# Tuning a minibinder against MsrB, swap by swap

The target was peptide methionine sulfoxide reductase MsrB.

Target sequence: MTDAADPPPLPANPLTLSDEDWRARLDPLAYEVLRRRGTERAFTGEYWNEKRPGLYRCRGCGAPLFDAAAKYESGTGWPSFWQPVDPAAIHLKEDRTLWMRRTEVLCARCGGHLGHVFDDGPEPTGKRYCLNSAALRLEPADPNEGGGASVTAPRTEG

Starting minibinder, 65 residues: MLERYSPRFQRDFRRMLEVLRERRRAGRPLSPQRIRNAVDFFLMSQRGEGSEEAAEELFRIALRQ

The two are predicted to dock like this:
């Protein structure tokens, strides 16, 4: 007999999970952001001023999304990156509101809402992925796993 | 005038303004486009207090910091 007290393991394809499944798995703020497209308040998230090296994973499904080497100080109250670890890690979707058109950033594996991307970012990409800390989980770099990657640092903040 | 917005909204927006001022003093002001996008993102975080009027008003205030 399966004990229903623990959530089942994450399926191979997290897109099969219902909204109820996600609500049961996620703390309330992560659920609000990832599944209800909420936006956390500026300067309140865990990572807006985070500097440690490592890999930012989707807080919903664990997929790798952004390397800390692409993180930079944007002058806003949210964590900002100039590229994902892989273009395929994210899905971009047009998002229209009353006052402007925006491009929503989703986790490609689970469809979770991460934030938005703007064209006001630094070289080399010119992009600013402005994300919610509540949608991310930093896996700090293991100093014993070897050499640092050379990453082109932004020349300007944007 | 920010008085028409909730106390929480006012507090959050004033924090953003202080950061903009600090960046200007440090010689690293945000571009006008970055400020507009930051204000839009700010309004997304403010649970139904966003509007085209609010976006334009806050942008003008933020731009002058």
């Amino acid at each position: 007999m399966t004990d229903a007290a623990d959530p089942p393991p994450l399926p191979a394809n997290p897109l099969t999970l219902s909204d109820e499944d996600w609500r049961a798995r996620l703390d309330p703020l992560a659920y609000e952001v990832l599944r209800r497209r909420g936006t956390e308040r500026a300067f309140t998230g865990e990572y807006w001023n985070e500097k440690r090296p490592g890999l930012y994973r989707c807080r919903g499904c664990g997929a790798p999304l952004f390397d800390a080497a692409a993180k930079y100080e944007s002058g806003t109250g949210w964590p900002s990156f100039w590229q994902p670890v892989d273009p395929a890690a994210i899905h971009l979707k047009e998002d229209r509101t009353l006052w402007m058109r925006r491009t929503e950033v989703l986790c490609a594996r689970c469809g979770g809402h991460l934030g938005h991307v703007f064209d006001d970012g630094p070289e080399p990409t010119g992009k600013r992925y402005c994300l919610n800390s509540a949608a991310l989980r930093l896996e700090p770099a293991d100093p014993n796993e070897g050499g640092g990657a050379s990453v082109t640092a932004p020349r300007t903040e944007g | 005038m920010l008085e028409r917005y909730s106390p929480r909204f006012q507090r959050d927006f004033r924090r953003m303004l202080e950061v903009l001022r600090e960046r200007r003093r440090a010689g690293r002001p945000l571009s006008p486009q970055r400020i507009r996008n930051a204000v839009d993102f700010f309004l997304m975080s403010q649970r139904g207090e966003g509007s085209e009027e609010a976006a334009e008003e806050l942008f003008r205030i933020a731009l002058r910091q």

All structures and binding outcomes here were predicted by computer rather than measured.

## 1. Phe42Leu

Phe42, in the binder's second helix, only grazed the target's Trp78. Swapping it for leucine left predicted affinity about the same, so the starting design remained the reference, the best design so far and the base for the next mutant. The binder adopted a different pose, with Leu42 against target Met100, which suggested that the aromatic ring was dispensable.

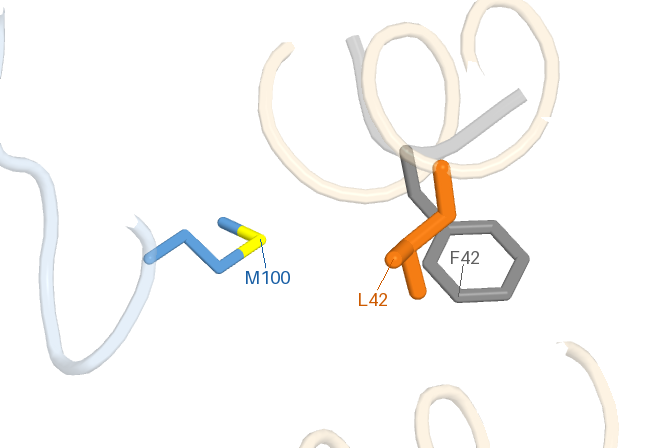
Phe42Leu with target Met100, the old binder overlaid on the new pose, showing the old side chain in gray, the new one in orange and the target in blue. Here and below, any dashes link polar atoms that lie close in one sampled model; the text goes by what most predictions agree on, which may be fewer bonds.

## 2. Phe41Gln/Phe42Gln

Both neighboring phenylalanines became glutamine. While Phe42 made little contact, Phe41 nestled among the target's Thr39, Trp78, His116, Phe118 and Cys130. The mutant ranked lower. In a changed pose, Gln41 hydrogen-bonded to target Thr39, Arg102 and the backbone of Arg37, and Gln42 lay against target Trp99 and Met100. The new bonds probably did not repay leaving a largely hydrophobic pocket, though the two swaps cannot be separated.

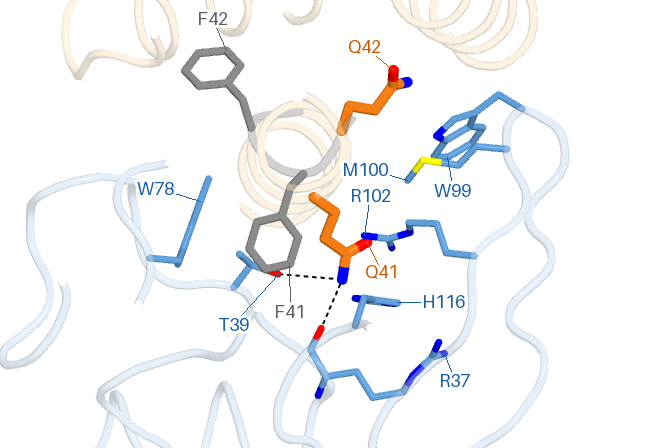
Phe41Gln/Phe42Gln with target Arg37, Thr39, Trp78, Trp99, Met100, Arg102 and His116.

## 3. Ser51Ile

Ser51, in the loop before the binder's third helix, lightly brushed target Trp99. Isoleucine there brought a large predicted loss, and the binder could no longer be placed reliably. So faint a contact does not explain this, but a bulky, branched side chain may have suited the loop poorly.

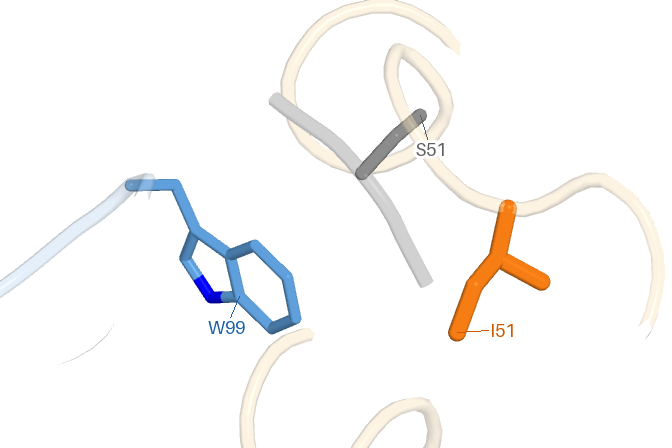
Ser51Ile, drawn in the reference pose with target Trp99.

## 4. Ala38Gly

This swap removed a methyl group from the second helix, where Ala38 had just reached the target's Thr76, Trp78 and Arg128. Predicted affinity rose, and the mutant became the reference. Gly38 made no consistent contact, and two others disappeared: binder Met16 with target Trp78, and binder Leu43 with target Trp99. The contacts leave the gain unexplained. Glycine usually costs helix stability, but the extra room may have let this helix settle better.

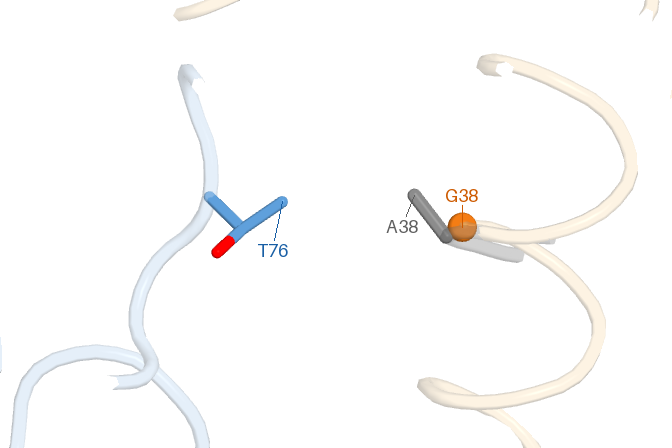
Ala38Gly with target Thr76.

## 5. Asp12Val

In the binder's first helix, Asp12 formed a salt bridge with target Arg41. The valine mutant was expected to be a much weaker binder, and it yielded no dependable pose. Binder Arg8 and Arg11 also lay near that target arginine, so removing the acid probably left a cluster of positive charges unbalanced.

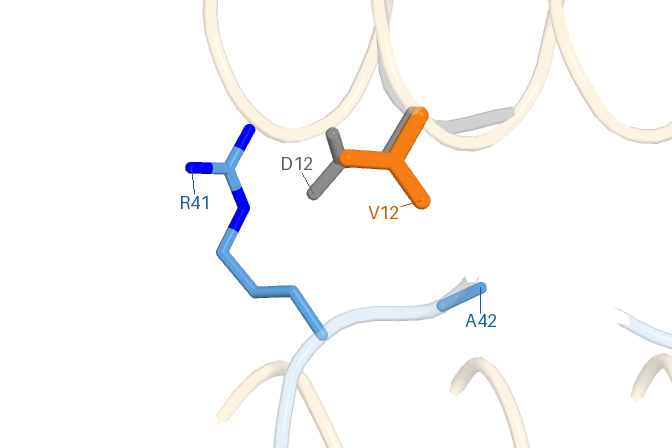
Asp12Val, drawn in the reference pose with target Arg41 and Ala42.

## 6. Asn37Leu/Ser51Thr

Asn37, in the second helix, rested on target Phe118 and hydrogen-bonded to target Asp120, while the loop's Ser51 skimmed target Trp99. Replacing both was predicted to destabilize the complex greatly, and its arrangement became uncertain. Leucine is close to asparagine in size but cannot make that hydrogen bond. This is a plausible cause, although a branched threonine in the loop could also have contributed.

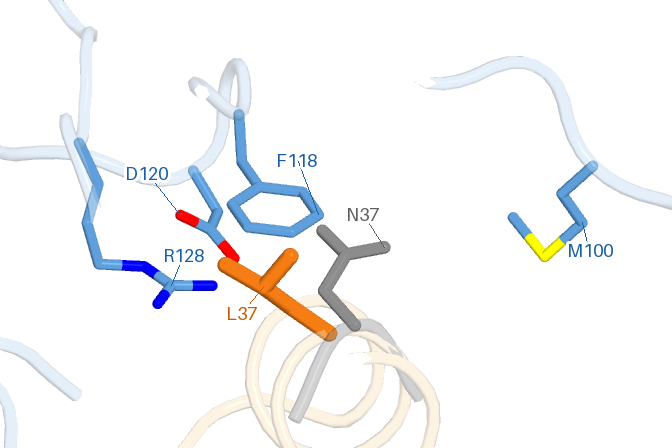
Asn37Leu, drawn in the reference pose with target Met100, Phe118, Asp120 and Arg128.

## 7. Asp12Trp

Here tryptophan replaced Asp12, the binder's salt-bridge partner for target Arg41. Predicted affinity fell steeply, with no trustworthy placement of the binder. A small and a large uncharged side chain had now fared alike, which pointed to the missing negative charge more than to size.

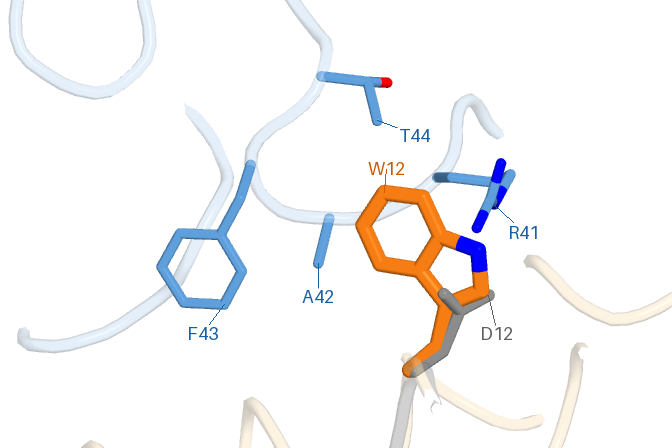
Asp12Trp, drawn in the reference pose with target Arg41, Ala42, Phe43 and Thr44.

## 8. Pro29Leu/Phe42Met

Pro29, in the loop between the binder's first two helices, had no lasting contact with the target, and Phe42 had only a glancing one with target Trp78. The double mutant ranked far lower and lacked a well-defined binding mode. Lost contacts offer little explanation. Proline's rigidity may have helped position the helices, but neither swap was tested alone.

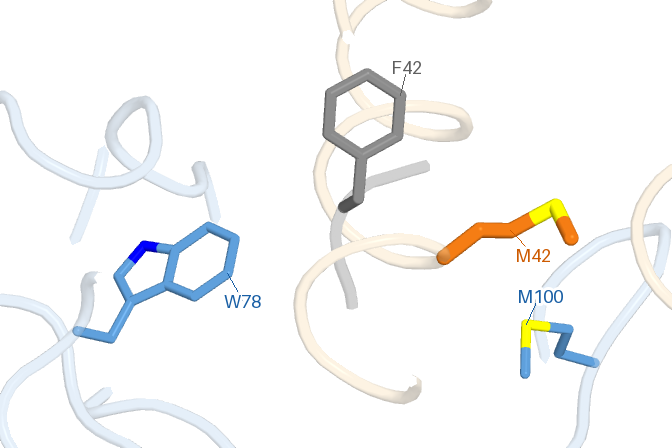
Phe42Met with target Trp78 and Met100.

## 9. Asn37Leu/Met44Asn

Both swaps fell in the second helix, where Asn37 engaged target Phe118 and Asp120, and Met44 leaned on target Arg102 and His116. The result was a large predicted loss, without a reliable structure to inspect. Leucine at position 37 was common to two poor mutants, which cast suspicion on it, though shortening Met44 to a polar residue could have been costly too.

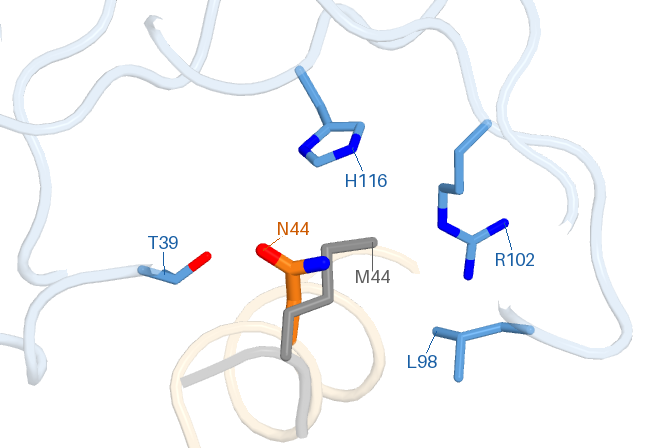
Met44Asn, drawn in the reference pose with target Thr39, Leu98, Arg102 and His116.

## 10. Ser51Asp/Ala55Gln

These binder positions both faced target Trp99, Ser51 touching it faintly from the loop and Ala55 sitting against it from the third helix. The pair was predicted to stabilize the complex and joined Ala38Gly in the reference.

Asp51 still only grazed Trp99, whereas Gln55 reached both Trp99 and Met100 of the target. Elsewhere, binder Leu30 met target Gly75, binder Gln33 met target Asp120, and binder Arg34 gained a hydrogen bond to that aspartate's backbone. A longer reach at position 55, a loop-friendly aspartate at 51, or both may have seated the binder better.

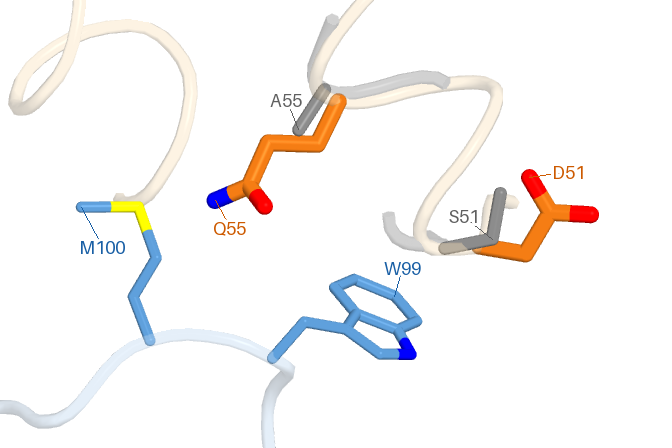
Ser51Asp/Ala55Gln with target Trp99 and Met100.

## 11. Arg36Met

Arg36 belonged to the binder's second helix but had no regular partner on the target. With methionine there, predicted affinity fell sharply and no clear pose emerged. The contacts do not account for this. The arginine may have supported the binder's own fold or charge balance.

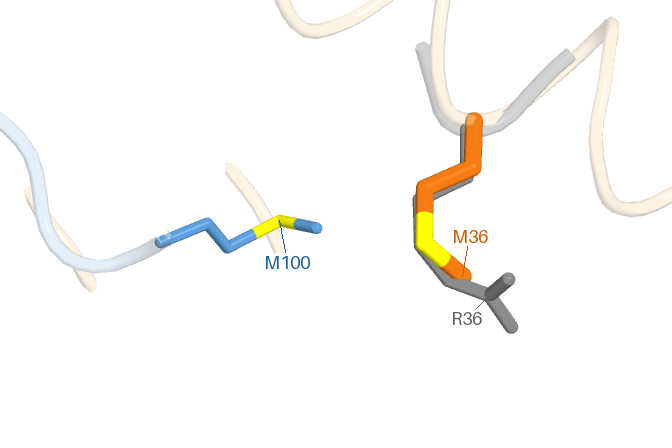
Arg36Met, drawn in the reference pose with target Met100.

## 12. Phe41Met

In the reference, binder Phe41 lay against the target's Thr39, Trp78, Phe118 and Cys130. The methionine mutant was expected to be a stronger binder and became the new reference. Met41 kept Trp78, Phe118 and Cys130 and traded Thr39 for target His116, while binder Arg34 gained contact with target Thr76. A flexible, sulfur-containing chain probably fitted this aromatic pocket better than a rigid ring, which would make sense for an enzyme that repairs oxidized methionine.

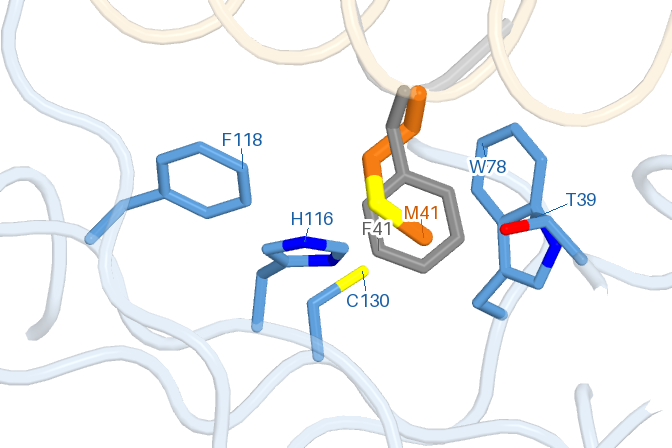
Phe41Met with target Thr39, Trp78, His116, Phe118 and Cys130.

## 13. Arg15Glu

This swap reversed the charge of Arg15, a first-helix residue lying against target Phe43. A large predicted loss followed. The binder shifted, Glu15 found no stable partner, and binder Gln55 lost its hold on target Trp99. Arginine's long chain and flat, positive tip suit aromatic rings, and the shorter, negative glutamate probably could not stand in for it.

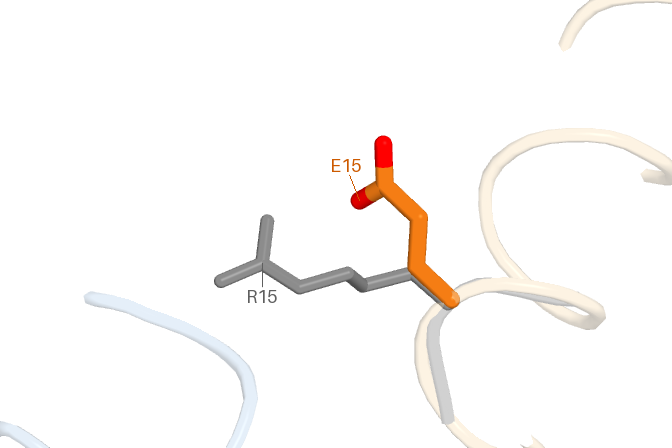
Arg15Glu, the old binder overlaid on the new pose, with no target residue drawn.

## 14. Asn37Asp

Binder Asn37, which touched target Phe118 and hydrogen-bonded to target Asp120, became an acid of nearly the same shape. The mutant ranked far below the reference. Asp37 stayed on Phe118 and even formed a salt bridge with target Arg128, but it put a negative charge beside Asp120. That repulsion and the lost hydrogen bond apparently outweighed the new bridge. Like leucine, aspartate lacks asparagine's hydrogen-bond donor.

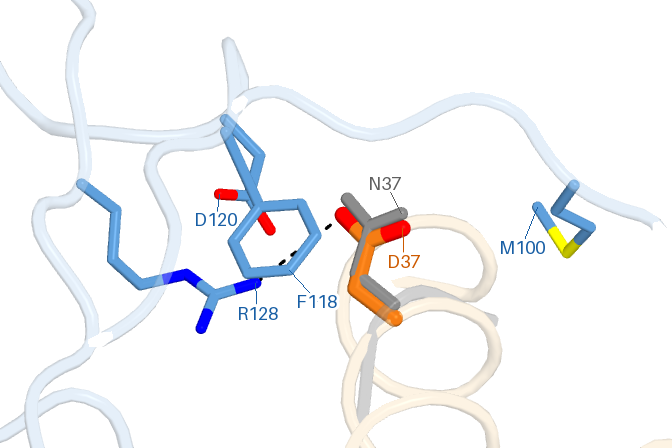
Asn37Asp with target Met100, Phe118, Asp120 and Arg128.

## 15. Arg34Glu/Met41Ile

From the second helix, Arg34 formed a salt bridge with target Asp120, hydrogen-bonded to the target backbone at Ser74 and Asp120, and touched target Thr76. Binder Met41 filled the pocket at target Trp78. Changing both was predicted to destabilize the complex severely.

The binder took a different pose, with Glu34 disengaged and Ile41 against target Arg102, His116 and Phe118, having lost Trp78 and Cys130. Asp120 may have repelled the glutamate, and branched isoleucine may have fitted the pocket poorly.

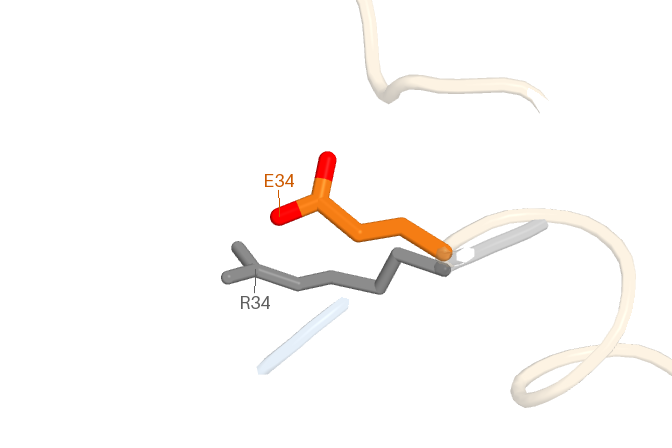
Arg34Glu, the old binder overlaid on the new pose, with no target residue drawn.

## 16. Arg34Asn/Ser45His

Binder Arg34 spanned target Ser74 and Asp120, while Ser45, further along the same helix, sat against target Thr39. This mutant was expected to be a far weaker binder, and its position on the target was unresolved. Asparagine was probably too short to rebuild the arginine's network, and histidine may have crowded Thr39. Either could explain the result.

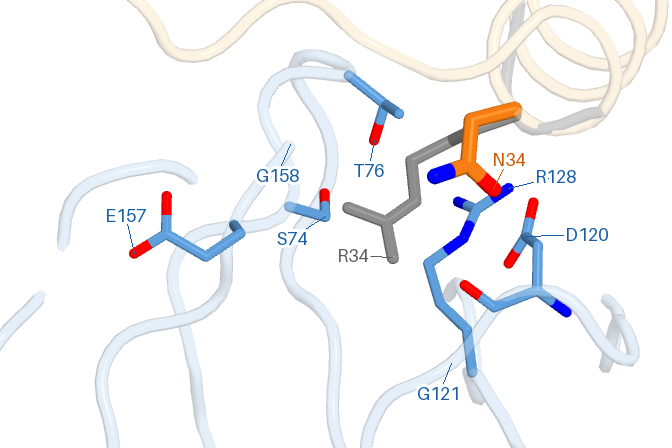
Arg34Asn, drawn in the reference pose with target residues including Ser74, Thr76, Asp120 and Arg128.

## 17. Asp40Ala

By this point Asp40, in the binder's second helix, made only marginal contact with target Arg102. Trimming it to alanine produced no clear predicted gain or loss, and the reference was kept. Ala40 just brushed target Leu98 and Met100. Unlike binder Asp12, this acid seemed to contribute little.

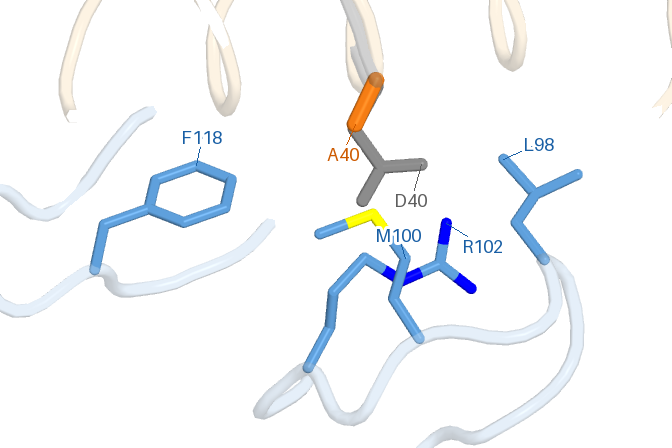
Asp40Ala with target Leu98, Met100, Arg102 and Phe118.

## 18. Gln55Leu

Leucine replaced Gln55, which rested on target Trp99 from the third helix. The mutant ranked about level with the reference and was not carried forward. Leu55 touched target Trp99 and Met100, and binder Asp40 gained a salt bridge with target Arg102. Covering the tryptophan appeared to matter more here than having a polar tip.

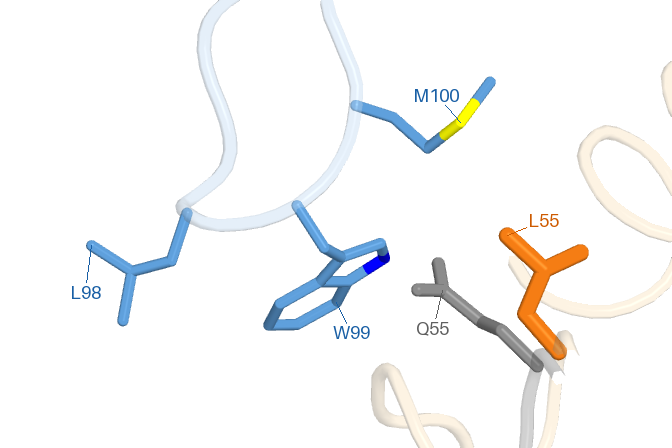
Gln55Leu with target Leu98, Trp99 and Met100.

## 19. Arg34Gln/Met41Leu

Glutamine replaced binder Arg34, the partner of target Ser74, Thr76 and Asp120, and leucine replaced Met41 in the aromatic pocket. Predicted affinity fell, so the reference stood. Leu41 touched the same target residues as methionine, and binder Asp40 formed a salt bridge with target Arg102. Gln34 still met Asp120 and bonded to its backbone, but lost the salt bridge and the links to Ser74 and Thr76. That thinner network is a likely cause, although leucine's shape could share the blame.

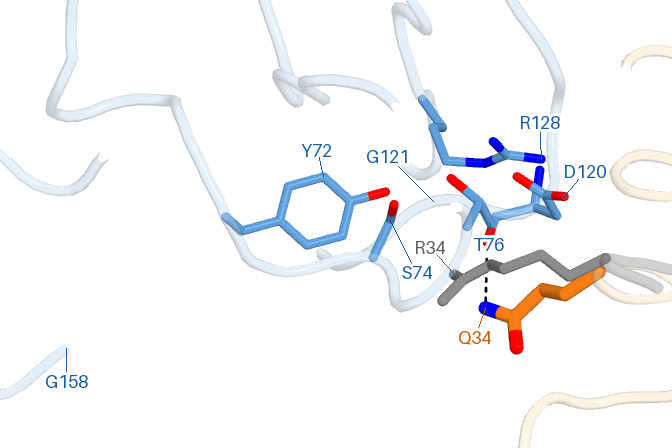
Arg34Gln with target residues including Tyr72, Ser74, Thr76, Asp120 and Arg128.

## The final design

The best design was mutant 12, which carried Ala38Gly/Phe41Met/Ser51Asp/Ala55Gln. It ranked far higher than the start, and its interface was predicted with confidence.

Final sequence: MLERYSPRFQRDFRRMLEVLRERRRAGRPLSPQRIRNGVDMFLMSQRGEGDEEAQEELFRIALRQ

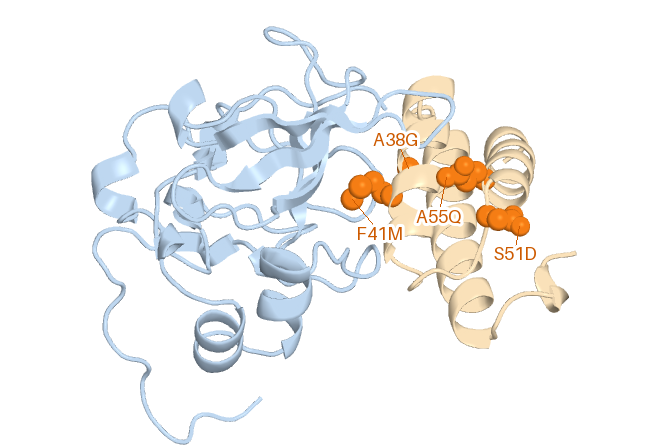
The final complex, with the target in pale blue, the binder in pale orange and the side chains that differ from the start as orange spheres.

## What MsrB wants from a binder

The predictions favor a helix that places a hydrophobic side chain in the pocket formed by target Trp78, His116, Phe118 and Cys130. Methionine was the best residue tried at this binder position, 41. Nearby, they favor a long, positive arginine at 34 and a neutral hydrogen-bond donor, asparagine, at 37, both engaging target Asp120, along with glycine over alanine at 38. Binder Met44 and Ser45 extend this face, though neither was tested alone.

On the flanks, the predictions favor an acid at binder position 12 for target Arg41, arginine at 15 for target Phe43, and glutamine or leucine at 55 for target Trp99, both tested with aspartate at 51. Binder position 40 tolerated alanine, and 42 tolerated leucine.

They argue against a negative charge beside target Asp120, removing the acid at binder position 12, reversing the charge at 15 and putting isoleucine at 51. On the weaker evidence of paired swaps, they also disfavor a polar residue at 41 and a shorter one at 34. Even binder residues with no steady target partner, such as Arg36, deserve caution, since changing them can bring a large predicted loss.